# Substitutions in an antibody Fv against a Paraburkholderia adhesin E-like protein

The starting design is an antibody Fv modelled against the strands and adjoining loops of a Paraburkholderia surface-adhesin protein E-like domain-containing protein.

Target: MKKRIVLAMLVASAVAQAAEWQVVSLDATVNSAIEKTMLKRHGSHVLVWERRDYAKLQFTRQGDAYDEALMREDIDCANDTMKFLSMKMTAGGKEVSSVDQETPTMQIQPDSLAYSVERAVCTP

Starting design: VH: EVQLVESGGGLVQPGGSLRLSCAASGFTFSNPAAHWVRQAPGKGLEWVASINLKGGLSSYADSVKGRFTISADTSKNTAYLQMNSLRAEDTAVYYCARVDDDGDEYWGQGTLVTVSS VL: DIQMTQSPSSLSASVGDRVTITCRASQSIFNFLAWYQQKPGKAPKLLIYSFSTLQSGVPSRFSGSRSGTDFTLTISSLQPEDFATYYCQQEFDLPWTFGQGTKVEIK

This is the structural model for those sequences.
């Protein structure tokens, strides 16, 4: 027999979780936002999702076309450093490519996009 | 033996048109993409356009947008670059590049386009 | 657009020398950095992609490394066939952009 009651309860649970995106940069070429509900803080470090929406269609070398990237970032608020942990590339809401290899730690430069992300997540 | 062969270059007056071809041979085609990169005489490299052959999605450098059209014919394993309203600054060797399923990148030997009065 | 600044613009070296070429990106490019070799009258040849991964058939004397947005191509022991111009390229954001090149010449 069908599991009608269980399905209804699962639908109600799914509605309770919604992403909250805060725009941190608007540019004629790329818009950037961070996800506010999933910030994870460990000491001086903050793990954050950044979404980039591109005006110009992007390509991987292998030829995957995408217009949106979702990036996982580790921001060190004490030392003003960051690294990227992963990148997902999407087109029409569907993942077309991803990279899970993290970058080395990088110094955050003044007036950079990374600085805008740092200011947004590194608050008391 | 994998080969990419560009053709269609030549001398053309400003405002003229040329169509470049990039034909692949010895290459099992499952990567649906092609890229055009140009090099002006004595200068560095400049990306021009890319196409995903599946679905026909394309992107262009700002310097050529509206004048150049990238296209492809998968049945002939060939990509094309239609160049209209040519200008002196479009003078370059035009290279075609493609990537196979193993991630290996192949370039043709280039075709020269000269735009001069 | 992302600017790629190579240094030096040229260098002179002898067979057997260790050669380093540096490329700085004007902003973060994730891991999307490639190195190309180009000989006169020839197409560019990919050496390294994803900043440190060797293309198939590239000799192991070539290596790539990075510190932040500074990327380095190293040739551990220069061979006669390595005299060429080398370009870095970012492939993170369109337009893909190249460094201005580094010419490696016989001393």
């Amino acid at each position: 027999m069908k599991k009608r009651i269980v399905l209804a309860m699962l639908v109600a649970s799914a509605v309770a979780q919604a992403a909250e995106w805060q725009v941190v940069s608007l540019d004629a070429t790329v818009n950037s936002a961070i996800e506010k509900t999933m910030l994870k803080r460990h000491g001086s470090h903050v793990l954050v999702w950044e979404r980039r929406d591109y005006a110009k269609l992007q390509f991987t070398r292998q030829g995957d076309a995408y217009d949106e990237a979702l990036m996982r970032e580790d921001i060190d608020c004490a030392n003003d450093t960051m690294k990227f942990l992963s990148m997902k590339m999407t087109a029409g809401g569907k993942e077309v490519s991803s990279v899970d290899q993290e970058t080395p730690t990088m110094q955050i430069q003044p007036d950079s996009l990374a600085y805008s992300v740092e200011r947004a997540v590194c608050t008391p | 033996e994998v080969q990419l062969v560009e053709s269609g270059g030549g001398l053309v007056q400003p405002g003229g048109s040329l169509r470049l071809s990039c034909a692949a041979s010895g290459f099992t085609f499952s990567n649906p993409a092609a890229h055009w990169v140009r090099q002006a005489p004595g200068k560095g490299l400049e990306w021009v356009a890319s196409i995903n052959l599946k679905g026909g999605l394309s992107s262009y450098a700002d310097s050529v947008k509206g004048r150049f059209t990238i296209s492809a014919d998968t049945s002939k394993n060939t990509a094309y670059l239609q160049m209209n309203s040519l200008r002196a600054e479009d003078t370059a060797v035009y290279y075609c590049a493609r990537v196979d399923d193993d991630g290996d990148e192949y370039w043709g030997q280039g075709t020269l386009v000269t735009v001069s009065s | 657009d992302i600017q790629m600044t190579q240094s030096p613009s040229s260098l002179s070296a002898s067979v057997g020398d260790r050669v380093t070429i540096t490329c700085r990106a004007s902003q973060s490019i994730f891991n999307f950095l490639a190195w190309y070799q180009q000989k006169p009258g020839k197409a560019p040849k990919l050496l390294i992609y994803s900043f440190s991964t060797l293309q198939s058939g590239v000799p192991s004397r070539f290596s790539g490394s990075r510190s932040g947005t500074d990327f380095t191509l190293t040739i551990s022991s220069l061979q006669p066939e390595d005299f060429a111009t080398y370009y870095c390229q970012q492939e993170f954001d369109l337009p893909w952009t190249f460094g201005q090149g580094t010419k490696v010449e016989i001393k």

Numbering is sequential along each chain, and binder residues are labelled heavy or light. The heavy chain and CDR-L3 surround target residues K56 to Y66, where target R61 forms salt bridges with heavy E105 and light E91. The light chain also covers a largely nonpolar patch around target M71, F84 and M87. All structures and outcomes here are computed, and none has been tested experimentally.

1. The first round makes light F92D, replacing a CDR-L3 residue that lies against target M71 and M87 and bonds through its backbone to target Y66. Predicted binding drops, and the starting design remains the incumbent. The aspartate only grazes target Q58 and Y66, probably because a short, charged side chain cannot cover the methionines.

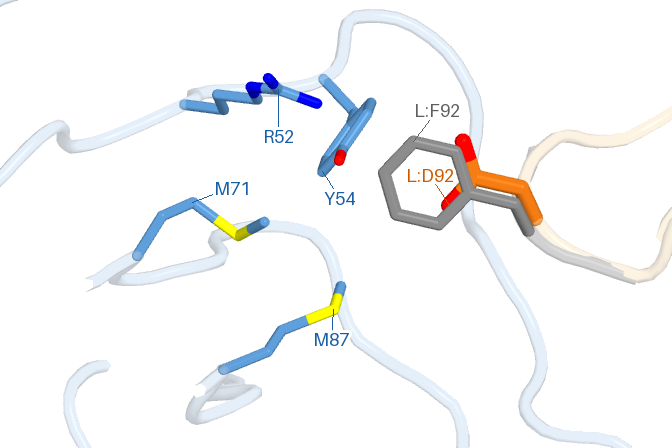
Light F92D is shown near target R52, Y54, M71 and M87, with the old side chain gray, the new one orange and target residues blue. Here and below, any dashes link polar atoms that lie close in one sampled model; some don't hold up in repeat predictions, and the text doesn't count them.

2. Heavy G103D changes a CDR-H3 glycine with no stable contact, and light D93N changes a residue that skims target Y54 and Q58. Once both are introduced, the Fv becomes a tighter predicted binder and the new incumbent. Heavy D103 hydrogen-bonds to target Q62 and, through its backbone, to target R61, while light N93 bonds to target Q58. Either substitution could account for the gain.

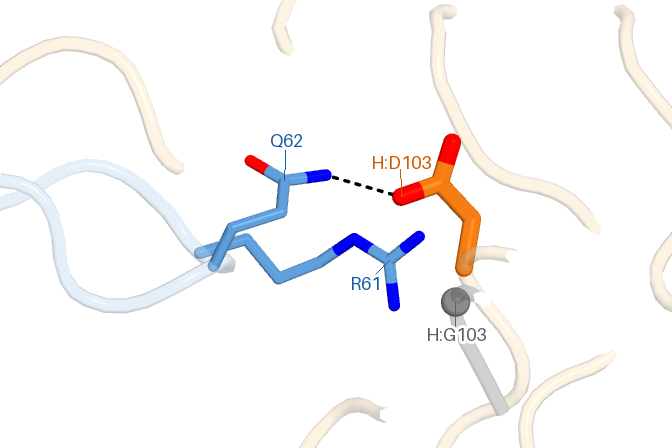
Heavy G103D is shown with target R61 and Q62.

3. Heavy E105L replaces a salt-bridge partner of target R61, and light F92Y adds a hydroxyl to the ring on target M71 and M87. Computed binding worsens, and both are discarded. The leucine scarcely reaches target R61, while the tyrosine bonds to target R52 and Y66 but leaves M71. The lost charge pair, the lost methionine contact or both may outweigh the new bonds.

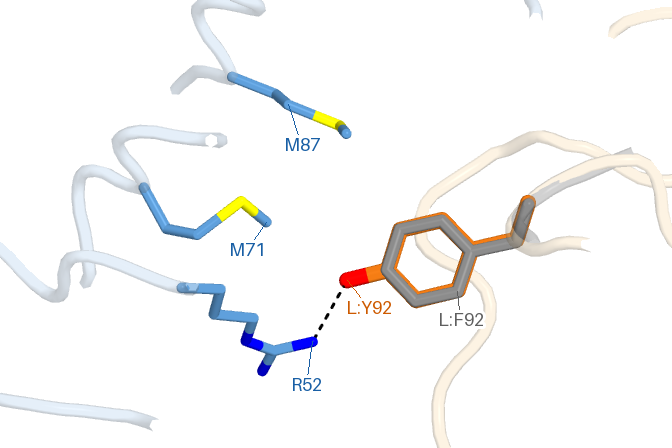
Light F92Y is shown with target R52, M71 and M87.

4. Heavy D103Q alters the residue bonded to target R61 and Q62. If it is made, binding is likely to be comparable, so the incumbent stays. Glutamine keeps both bonds and adds another to target R61, suggesting that this position does not need a negative charge.

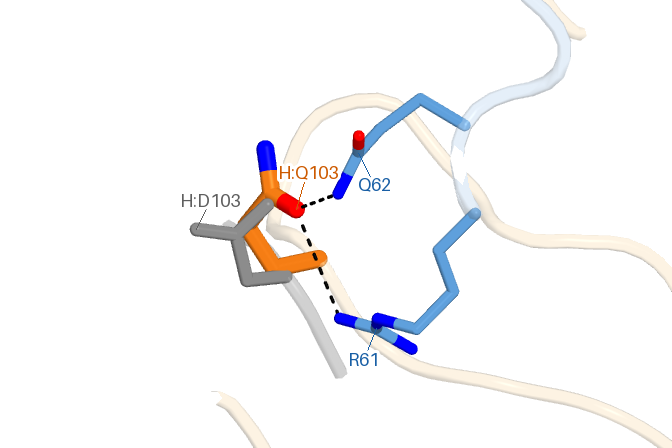
Heavy D103Q is shown with target R61 and Q62.

5. Light F30S removes a CDR-L1 ring that touches target M71, F84, S86, M87, V99 and T103. It comes with heavy G55S and light S52N, at positions without lasting contacts. The resulting complex is predicted to be about as tight as the incumbent's, and the incumbent is kept. Light S30 touches only target F84, and the other two still make no stable contact. The ring appears dispensable despite its broad footprint, unless the companion substitutions compensate.

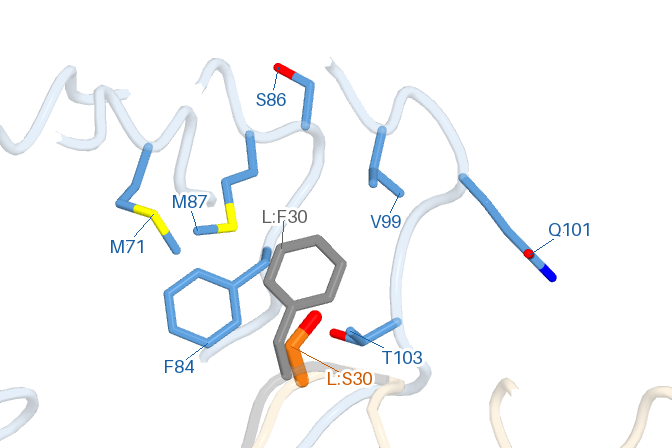
Light F30S is shown with target M71, F84, M87, V99 and T103.

6. Heavy L57G removes a CDR-H2 side chain resting on target L57 and A65, and light P95T replaces a CDR-L3 proline with no persistent contact. The Fv is expected to grip the target far more loosely than the incumbent does, and is dropped. It cannot be placed reliably, so its contacts are unknown. Lost nonpolar contact or greater flexibility in either loop could be responsible.

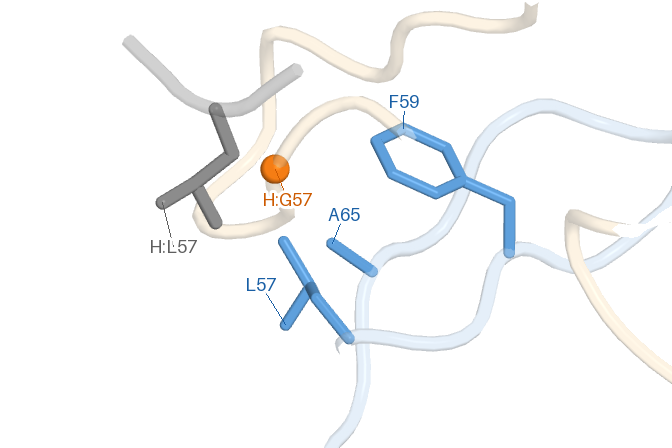
Heavy L57G is laid onto the earlier design's pose beside target L57, F59 and A65.

7. Light F51E, F92I and L94R replace residues touching, respectively, target P104, target M71 and M87, and target Q58 and F59. Predicted binding drops sharply, and none is kept. Light E51 leaves target P104, light I92 leaves target M71, and light R94 brings a positive charge close to target K56, which loses its bond to heavy Y60. Repulsion and reduced nonpolar contact are both plausible causes.

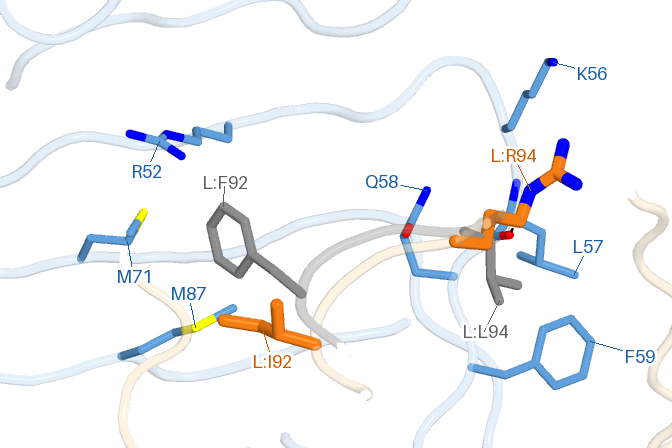
Light F92I and L94R are shown with target K56, Q58, F59, M71 and M87.

8. Heavy V99E and D103I change two residues that contact target R61 and Q62, while light F30V shrinks the ring on the nonpolar patch. With these introduced, the Fv becomes a much weaker predicted binder and is set aside. No dependable pose emerges to explain this, although isoleucine cannot form the side-chain hydrogen bond that aspartate makes.

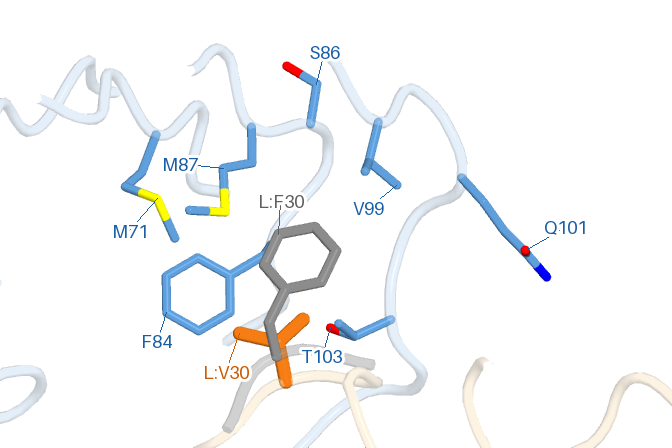
Light F30V is laid onto the earlier design's pose beside target M71, F84, M87, V99 and T103.

9. Light S28F enlarges a residue at the edge of target F84 and M106, and light F92E replaces the ring on target M71 and M87. Computed binding worsens greatly, and the incumbent stands. Light F28 settles against target F84 and M106, but light E92 trades the methionines for a hydrogen bond to target Y54, and light W96 loses contact with target R61. Given round 1, the acid is the likelier cause.

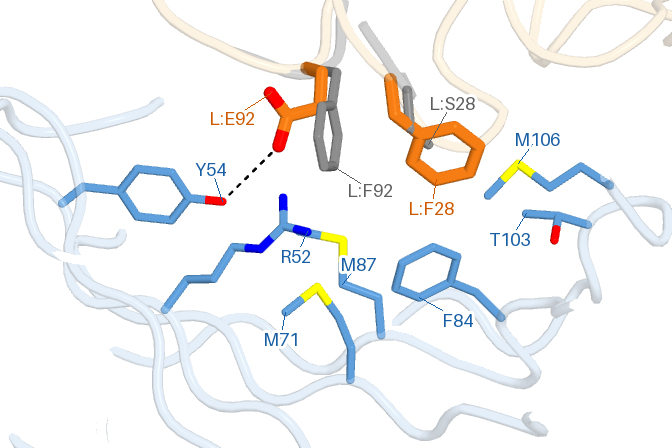
Light F92E and S28F are shown with target Y54, M71, F84, M87 and M106.

10. Light L94V shortens a residue that touches target Q58 and F59 and bonds to the former through its backbone. If it is made, binding is expected to be better, and this variant becomes the incumbent. Valine keeps both interactions with target Q58 but leaves F59, and light E91 loses its salt bridge to target R61. These contacts do not explain the gain.

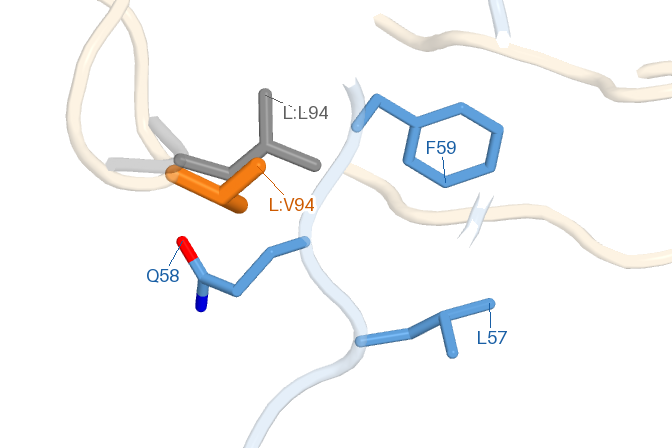
Light L94V is shown with target L57, Q58 and F59.

11. Heavy A33G, heavy V99T and light F30P change residues touching, respectively, target G63, target R61 and Q62, and the nonpolar patch. The modelled complex is likely tighter than the incumbent's, and all three are carried forward. Heavy G33 forms a backbone-to-backbone hydrogen bond with target Q62, and heavy T99 keeps the valine's contacts. Light P30 touches only target F84, light F32 gains target M89, and heavy N31 loses a bond to target D64. Glycine may let CDR-H1 approach more closely, but its contribution is not isolated.

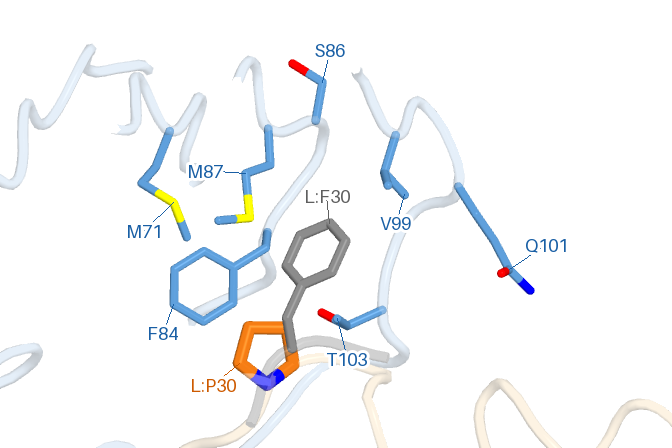
Light F30P is shown with target M71, F84, M87, V99 and T103.

12. Heavy G33V adds a side chain to the residue bonded to target Q62, and heavy S58A alters one that brushes target L57 and F59. The Fv is predicted to grip more loosely than the incumbent, which stays. Heavy A58 sits much as the serine does, whereas heavy V33 touches target G63 and loses the backbone bond. Target R61 also loses interactions with heavy D103 and light W96, suggesting that the added bulk displaces this target loop.

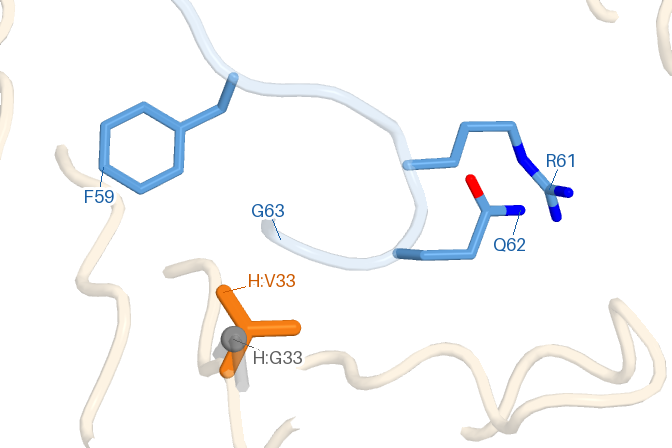
Heavy G33V is shown with target F59, R61, Q62 and G63.

13. Heavy T99K replaces the threonine lying against target R61 and Q62. Predicted binding drops, so threonine is retained. Lysine touches the same residues but puts its charge near target R61, which loses its bond to the heavy D103 backbone. Repulsion is the probable cause, perhaps with crowding.

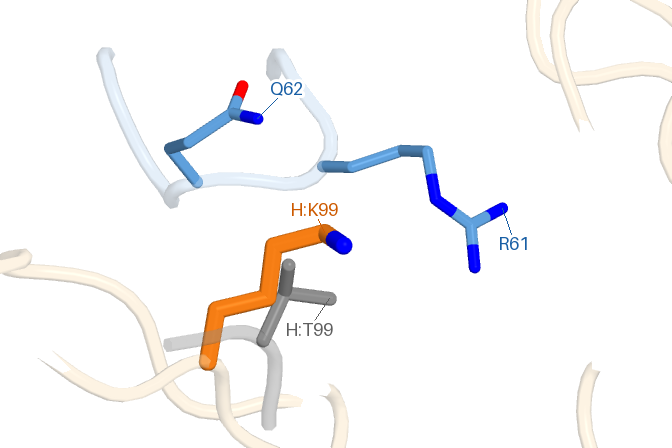
Heavy T99K is shown with target R61 and Q62.

14. Heavy L57I changes the residue on target L57 and A65, light S28D one just reaching target F84, and light F32L the ring spanning target M87, M89 and V99. The Fv becomes a weaker binder in the model, and none is adopted. Heavy I57 loses target A65, and light L32 loses both methionines. These losses may outweigh several new contacts, including those of light D28 with target F84 and M106.

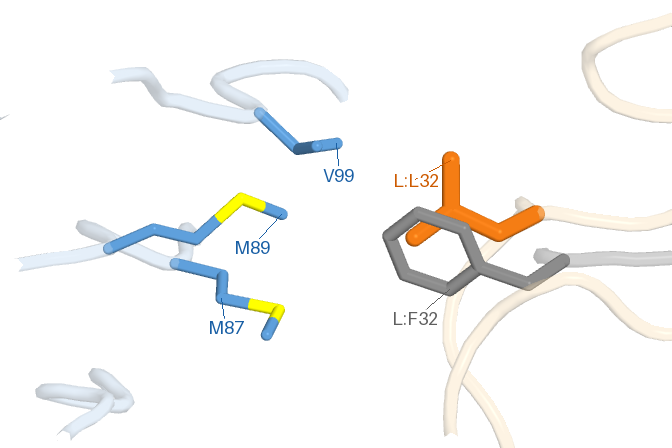
Light F32L is shown with target M87, M89 and V99.

The best design is that of round 11, which is predicted to bind far better than the start. It carries heavy A33G, V99T and G103D with light F30P, D93N and L94V. Its interface is modelled with confidence and again includes the salt bridge from light E91 to target R61.

Final design: VH: EVQLVESGGGLVQPGGSLRLSCAASGFTFSNPGAHWVRQAPGKGLEWVASINLKGGLSSYADSVKGRFTISADTSKNTAYLQMNSLRAEDTAVYYCARTDDDDDEYWGQGTLVTVSS VL: DIQMTQSPSSLSASVGDRVTITCRASQSIPNFLAWYQQKPGKAPKLLIYSFSTLQSGVPSRFSGSRSGTDFTLTISSLQPEDFATYYCQQEFNVPWTFGQGTKVEIK

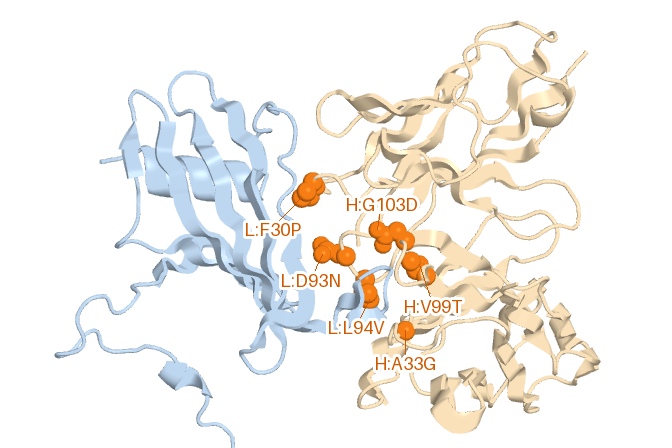
The final complex is shown with the target pale blue, the binder pale orange and side chains that differ from the start as orange spheres.

The predictions favor a binder that encloses target R61 and Q62 with acids at heavy 105 and light 91, a hydrogen-bonding aspartate or glutamine at heavy 103, a compact neutral residue at heavy 99 and glycine at heavy 33. Over the target's methionines they favor phenylalanine at light 92 and, less certainly, light 32, whereas light 30 needs no aromatic ring. Beside target Q58, valine is preferred at light 94, accompanied by asparagine at light 93, and leucine at heavy 57 covers target L57 and A65.

The predictions disfavor acids at light 92, positive charge near target R61 or K56, bulk at heavy 33, and removing heavy L57 together with light P95. The preferences at light 92, light 94 and heavy 99 have support from single substitutions, while most others rest on combined changes or modelled contacts and are more tentative.